# Antibody contacts with an I78 family peptidase inhibitor

The target is an I78 family peptidase inhibitor from Kineococcus terrestris.

Target sequence: MSSADDPFDVSWFEAYRDLTRQEAQDRARAEGRVVRVVRPGDVVTMEFSPSRLTVHLDADGTLRSLAPG

Starting Fv, numbered sequentially along each chain: VH: EVQLQQSGAELVKPGASVKLSCTASGFTSTYYNYHWVKQRPEQGLEWIGRILSYDGWKRYDPKFQGKATITADTSSNSAYLQVSSLTSEDTAVYYCARRERGTPFMEYWGQGTSVTVSS VL: DIQMTQTTSSLSASLGDRVTISCRASQDIGDDLNWYQQKPDGTVKLLIYYASNLASGVPSRFSGSGSGTDYSLTISNLEQEDVATYFCQQADSAPLTFGGGTKLEIK

Co-folded model of the target and the binder:
Amino acid sequence: MSSADDPFDVSWFEAYRDLTRQEAQDRARAEGRVVRVVRPGDVVTMEFSPSRLTVHLDADGTLRSLAPG
Amino acid sequence: EVQLQQSGAELVKPGASVKLSCTASGFTSTYYNYHWVKQRPEQGLEWIGRILSYDGWKRYDPKFQGKATITADTSSNSAYLQVSSLTSEDTAVYYCARRERGTPFMEYWGQGTSVTVSS
Amino acid sequence: DIQMTQTTSSLSASLGDRVTISCRASQDIGDDLNWYQQKPDGTVKLLIYYASNLASGVPSRFSGSGSGTDYSLTISNLEQEDVATYFCQQADSAPLTFGGGTKLEIK
Repeated sequence: MSSADDPFDVSWFEAYRDLTRQEAQDRARAEGRVVRVVRPGDVVTMEFSPSRLTVHLDADGTLRSLAPG
Repeated sequence: EVQLQQSGAELVKPGASVKLSCTASGFTSTYYNYHWVKQRPEQGLEWIGRILSYDGWKRYDPKFQGKATITADTSSNSAYLQVSSLTSEDTAVYYCARRERGTPFMEYWGQGTSVTVSS
Repeated sequence: DIQMTQTTSSLSASLGDRVTISCRASQDIGDDLNWYQQKPDGTVKLLIYYASNLASGVPSRFSGSGSGTDYSLTISNLEQEDVATYFCQQADSAPLTFGGGTKLEIK
């Protein structure tokens, strides 16, 4: 969970870097974070949300990457 | 060579607690996760839960919440399982297992620790 | 919770045989399916991960297949060292769950 003293702090994401898709989604929801799932071709806004977990999937649903924002 | 060494067998009385240890050696990674798995005599494997070694975040099977406590100490490369309020249902072999980053499987397993609960 | 079912609890086969052990999930698990071998002395090792990938150091006579809810472990050219209990395990969602195991004996 990001510090209230720095609204752009994404240090929380260090714990996510090596998680599986399932672990990351479970943890993010337990921490009260919005989870955004993005597949190729999805139309998404370009805004950065420092407390949000973005889950990038390949077309077949496999995890491509995880990112904050 | 990667190894997980578990603490020795335990004979304990009902109502007591036991704390089992699992020490990793041969790893060069600074990030890994530990799982604990229970096997009652002549029965299958039950996942108790896991701890993420980075910051100690835990996930339990609901049926073990309140019964089991998983902790880790990264300075000693160790994970622990405490089982409380022991009953005969807790007589089992307890395994630790470790997955490496980004994988959904338990690649390395300890040798198991036998816990016997008897009056 | 995702229930994993291995309907065959034990089987007996001869050296050199090909055997197949089945595993069914109560819902689609997206190939997040692992196979473990437990030897009679209690030693557990990973055989197959993500349904079909052979773990490091595992003989090529082991193979995994399946998708969705139905998965199989195949052992070709059975050897005496293959006497063990084989467990499937899903990693799609917590709690992680194992099948009941299939005990393999050599007659």

All structures and effects on binding here are computed, not measured, and reflect how a predictive model judges the interface.

## CDR-L3

The mutant L:D92Y/L:S93N/L:A94I comes out ahead of the starting design in the prediction. (H: and L: mark the antibody's heavy and light chains; unprefixed residues are the target's.) L:A94 only grazes Q22 and D26, whereas the larger isoleucine packs against D26. Position L:92 still just brushes Q22, L:93 loses its faint contact there, and L:D32 gains a salt bridge to R21. Better packing and one less negative charge near an acidic helix may both help, but the swaps cannot be credited separately. This mutant becomes the parent sequence.

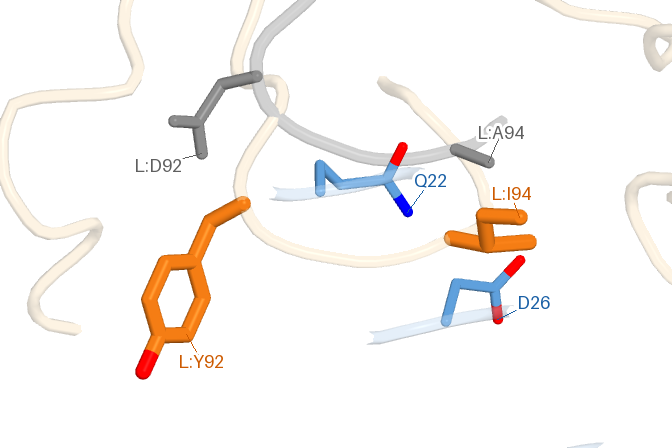
L:A94I and L:D92Y near Q22 and D26, with old side chains gray, new ones orange and target residues blue. In every panel, a dashed line is a polar contact in that particular model; the discussion ignores those that don't recur across predictions.

## CDR-H1 and CDR-H2

H:Y31W/H:R59H is strongly disfavored by the calculation. In the parent sequence, H:Y31 rests against D18 and H:R59 forms a salt bridge with D26. The mutant has no reliable placement on the target, so its contacts are unknown. Histidine, shorter and mostly neutral, is probably a poor substitute opposite D26, though the bulkier tryptophan could also matter.

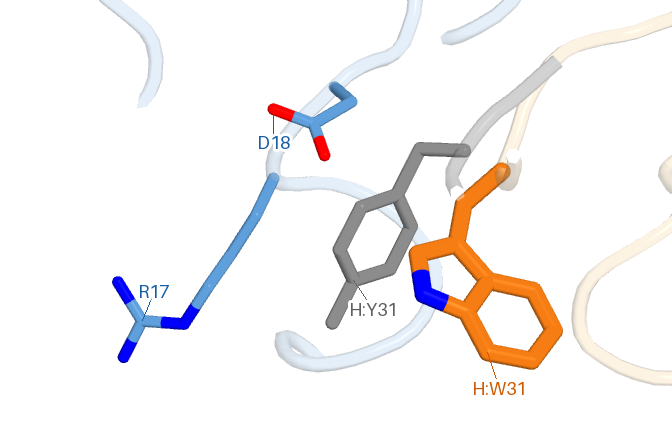
H:Y31W with target residues R17 and D18.

H:Y31E/H:W57R scores far below the parent sequence, again without a trustworthy model of the complex. Glutamate would put negative charge beside D18, while arginine would remove the broad ring that H:W57 lays across D26 and R27 and bring positive charge toward R27. Either repulsion could be responsible.

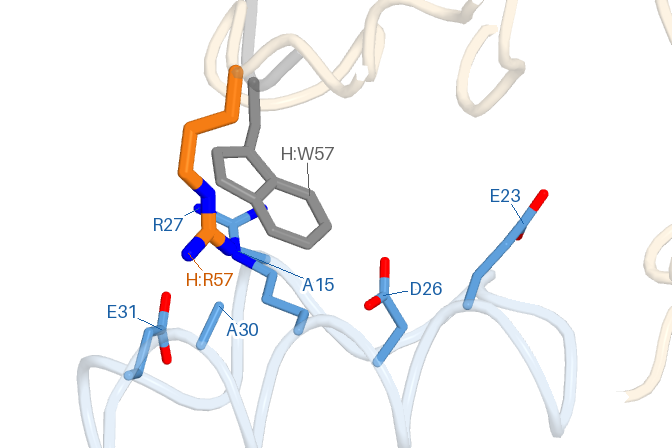
H:W57R laid onto the parent's pose, with A15, E23, D26, R27, A30 and E31.

With H:L52Y/H:D55Q, the antibody is expected to be a much weaker binder. H:L52 packs against L19, and H:D55 pairs with R27. The model cannot settle on a position for the mutant, but tyrosine may crowd the space beside L19, and neutral glutamine cannot keep the salt bridge.

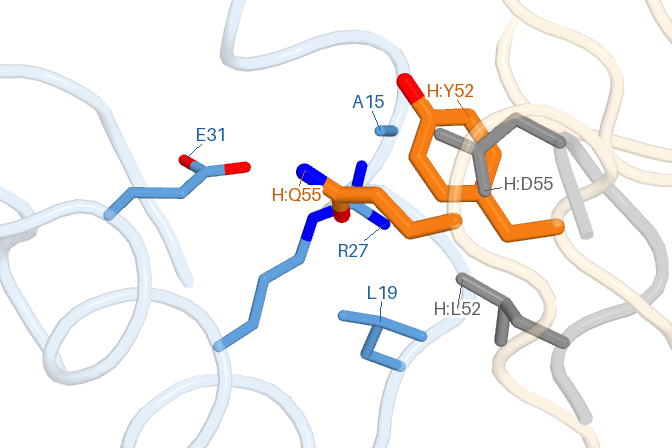
H:L52Y and H:D55Q with A15, L19, R27 and E31.

## CDR-H2 and CDR-H3

H:Y54S/H:F105Y/L:Y50S comes out about level with the parent sequence. The serines give up the packing of H:Y54 on E14 and A15 and of L:Y50 on T62, while H:105 makes no lasting contact with either ring. These tyrosine contacts seem dispensable in this background, and the parent sequence stays.

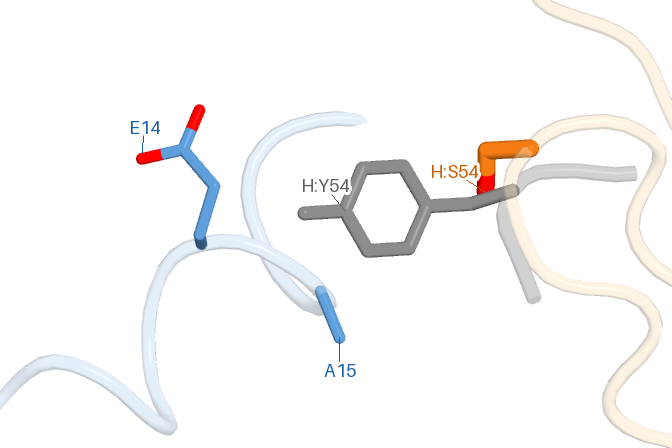
H:Y54S with E14 and A15.

H:L52S/H:F105T is favored by the calculation. H:S52 gives up the leucine's packing on L19 and only grazes R27, while H:T105 lightly touches T20 and E23, where phenylalanine had no stable contact. The larger changes are nearby: H:N33 now packs on E23, H:H35 hydrogen-bonds to it, and L:Y50 packs on G61. Meanwhile H:R99 loses its salt bridge to E23, and H:R101 lets go of D18. Smaller side chains may let the loops settle differently around E23, although neither swap is tested alone. Both enter the parent sequence.

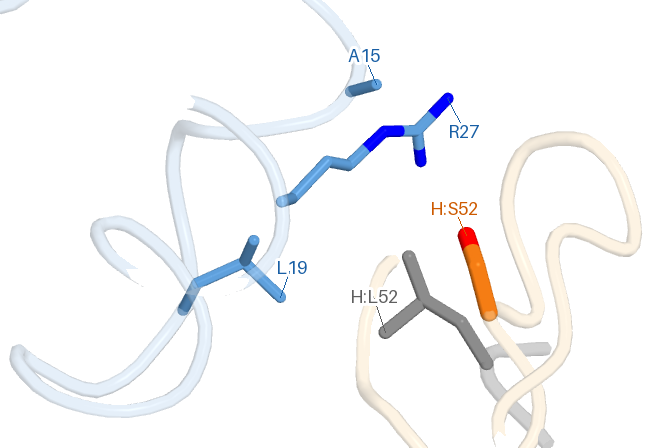
H:L52S with A15, L19 and R27.

## The surface from E14 to E23

H:Y31R/H:H35P scores about the same as this new parent sequence. H:Y31 by now only skims D18; arginine packs against it and reaches E14 with a salt bridge and a backbone hydrogen bond. Proline, however, loses the hydrogen bond from H:H35 to E23. Packing on D26 also passes from H:W57 to L:I94. Gains and losses may cancel, and the swaps are not kept.

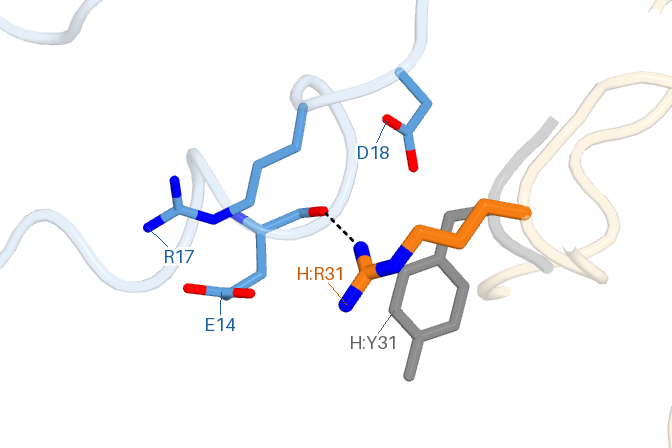
H:Y31R with E14, R17 and D18.

H:R101S/L:Y50V falls far behind in the prediction, and the antibody docks differently. L:Y50 packs on G61 and T62 and hydrogen-bonds to the G61 backbone, none of which valine retains. H:R101 has no persistent contact in the parent sequence, and serine merely brushes E14. The tyrosine may matter more now than when serine replaced it, or the charge of H:R101 may help at a distance on this acidic surface.

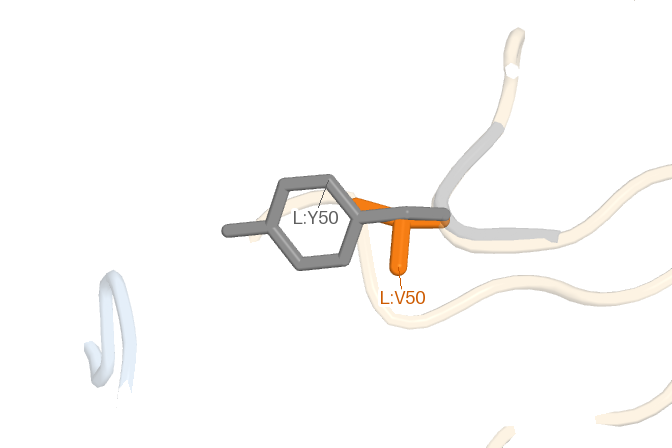
L:Y50V, with the parent laid onto the new pose and no target residue close enough to draw.

For H:Y31R/H:R99N, the calculation predicts a much weaker binder. H:R99 hydrogen-bonds to the D18 backbone and packs on T20; the shorter asparagine does neither. H:R31 again engages E14 but now sits near the like charge of R17. The antibody shifts, losing the hydrogen bonds from H:H35 to E23 and L:Y50 to G61, while L:D32 pairs with R21. Since H:Y31R is tolerated alongside H:H35P, the loss of H:R99 is the likelier cause.

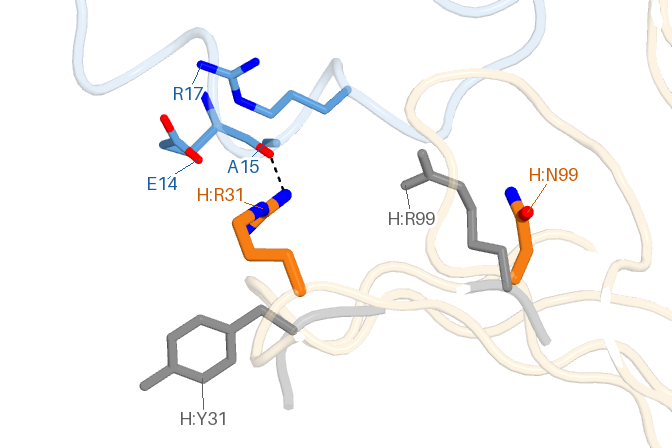
H:Y31R and H:R99N with E14, A15 and R17, the parent laid onto the new pose.

H:Y32E/H:R101N/L:N53L is heavily disfavored by the calculation, which finds no dependable binding position. In the parent sequence, H:Y32 packs on D18, L:N53 just reaches T62, and H:R101 has no firm partner. Adding a carboxylate beside D18 while removing a positive charge plausibly makes the antibody too negative here.

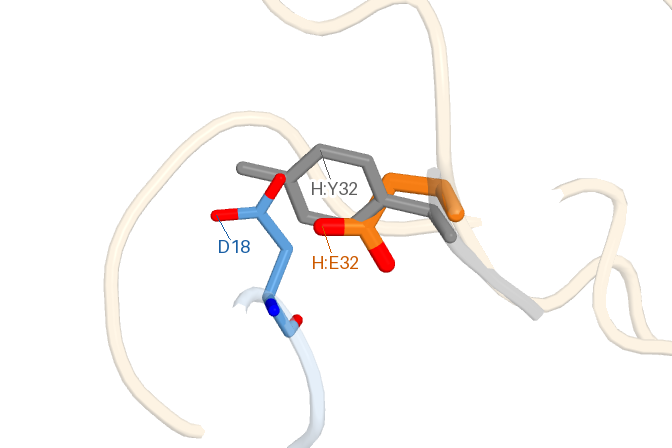
H:Y32E laid onto the parent's pose, beside D18.

H:D55G/H:R99G scores well below the parent sequence and cannot be placed with confidence. Glycine has no side chain to replace the salt bridge from H:D55 to R27 or the hold of H:R99 on D18 and T20. Added loop flexibility may compound these losses.

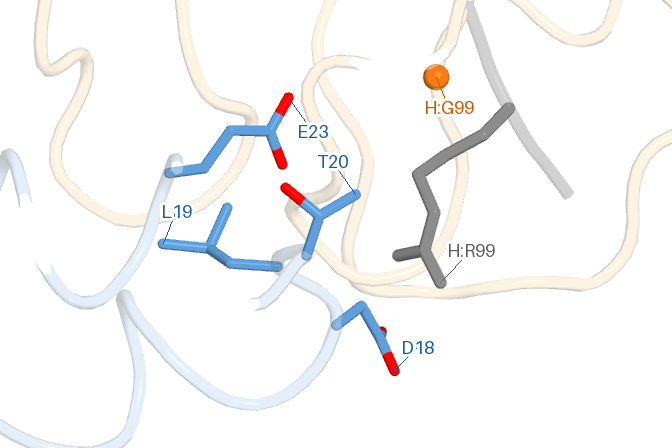
H:R99G laid onto the parent's pose, with D18, L19, T20 and E23.

## CDR-H3 and the light-chain loops

H:K58T/H:T105L/L:G30D leaves predicted binding essentially unchanged. Leucine packs on T20 and E23, which threonine only brushes, and L:D30 forms salt bridges with R21 and R39 where glycine had no stable contact. H:58 stays out of contact, and L:I94 replaces H:W57 against D26. The contacts do not explain the lack of gain, though exposed salt bridges often add little because water competes for the charges. The parent sequence stands.

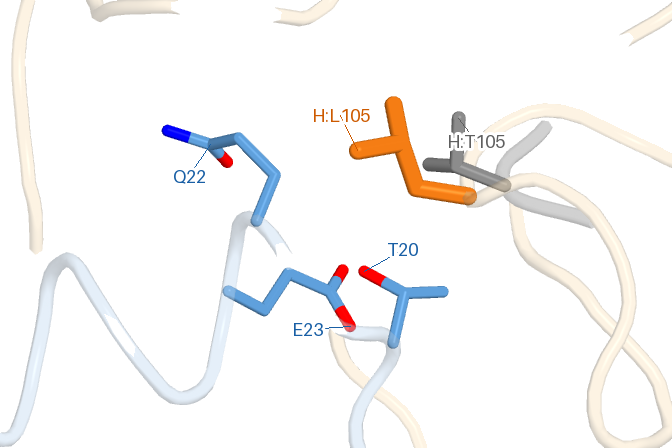
H:T105L with T20, Q22 and E23.

H:Y32A/H:R99Y comes out far behind in the prediction and adopts another binding orientation. Alanine loses the packing of H:Y32 on D18 and only grazes E14. H:Y99 hydrogen-bonds to the E14 backbone and packs on R17 and D18, replacing arginine's contacts with the D18 backbone and T20. The new contacts apparently do not make up for the old arrangement.

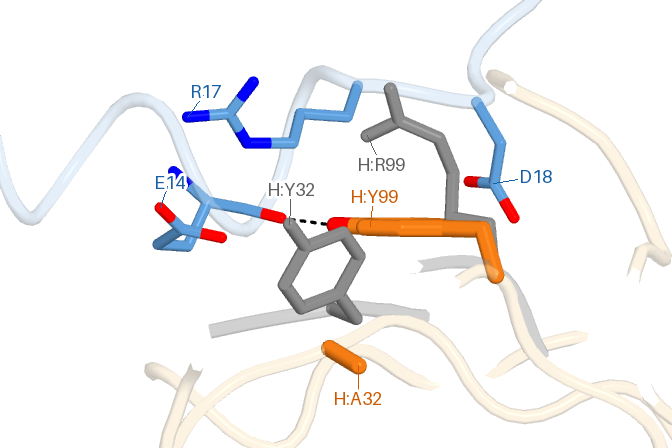
H:R99Y and H:Y32A with E14, R17 and D18, the parent laid onto the new pose.

H:R99F/L:A91Q is expected to be a far weaker binder, with no convincing docked structure. Phenylalanine offers bulk but neither the charge nor the hydrogen bond that H:R99 brings to the D18 region. Glutamine might also crowd Q22, which L:A91 lightly touches.

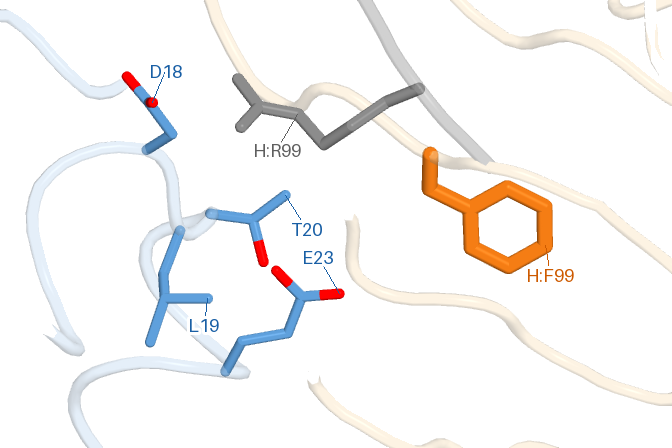
H:R99F laid onto the parent's pose, with D18, L19, T20 and E23.

H:T103G/L:A91T scores above the parent sequence. H:103 has no lasting target contact before or after, L:91 still only grazes Q22, and H:W57 loses its packing on D26. The contacts do not account for the gain; glycine may allow a more comfortable CDR-H3 conformation. Both swaps are kept.

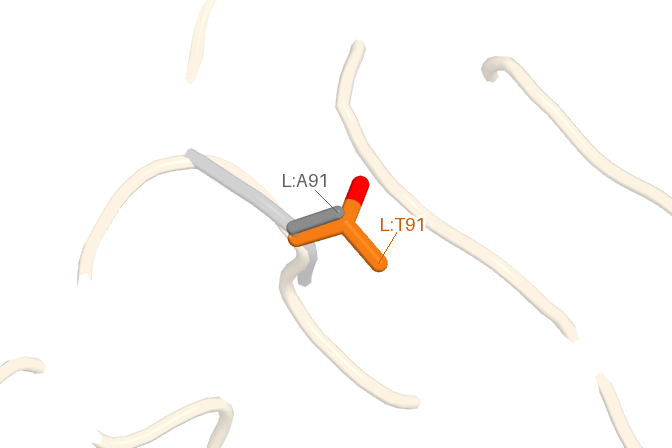
L:A91T, with no target residue close enough to draw.

## The whole interface

This last mutant is the best design, carrying H:L52S/H:T103G/H:F105T and L:A91T/L:D92Y/L:S93N/L:A94I. It comes out far ahead of the starting design in the prediction, although its modelled interface is only moderately confident.

Final sequence: VH: EVQLQQSGAELVKPGASVKLSCTASGFTSTYYNYHWVKQRPEQGLEWIGRISSYDGWKRYDPKFQGKATITADTSSNSAYLQVSSLTSEDTAVYYCARRERGGPTMEYWGQGTSVTVSS VL: DIQMTQTTSSLSASLGDRVTISCRASQDIGDDLNWYQQKPDGTVKLLIYYASNLASGVPSRFSGSGSGTDYSLTISNLEQEDVATYFCQQTYNIPLTFGGGTKLEIK

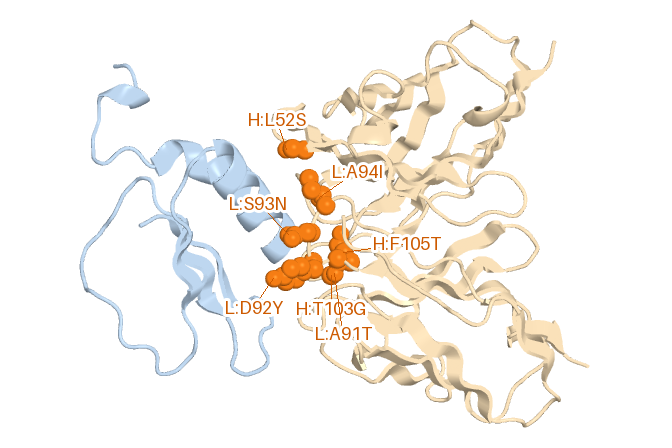
The final complex, with the target pale blue, the antibody pale orange and side chains that differ from the start as orange spheres.

The predictions favor positive charges and hydrogen-bond donors facing the target's acidic residues. H:N33 and H:H35 hydrogen-bond to E23, while H:R50 packs on E23, hydrogen-bonds to Q22 and joins H:R59 in pairing with D26. R27 calls for the opposite charge, supplied by H:D55, with the ring of H:W57 covering R27 and A30.

Around D18, the calculation prefers tyrosine at H:32 and arginines at H:99 and H:101. H:R99 holds the D18 backbone and T20, and H:R101 ends with its salt bridge to D18 restored. Every mutant replacing H:Y32, H:D55, H:R99 or H:R101 falls far behind, though always with other swaps present. The tyrosines at H:54, on E14 and A15, and L:50, on D60 to T62, are less clearly required.

The favored combinations have small side chains at H:52, H:103 and L:91, threonine at H:105 and isoleucine at L:94. The predictions argue against acids beside D18, positive charge facing R27, bulk at H:52, and trading H:R99 for a shorter or aromatic side chain.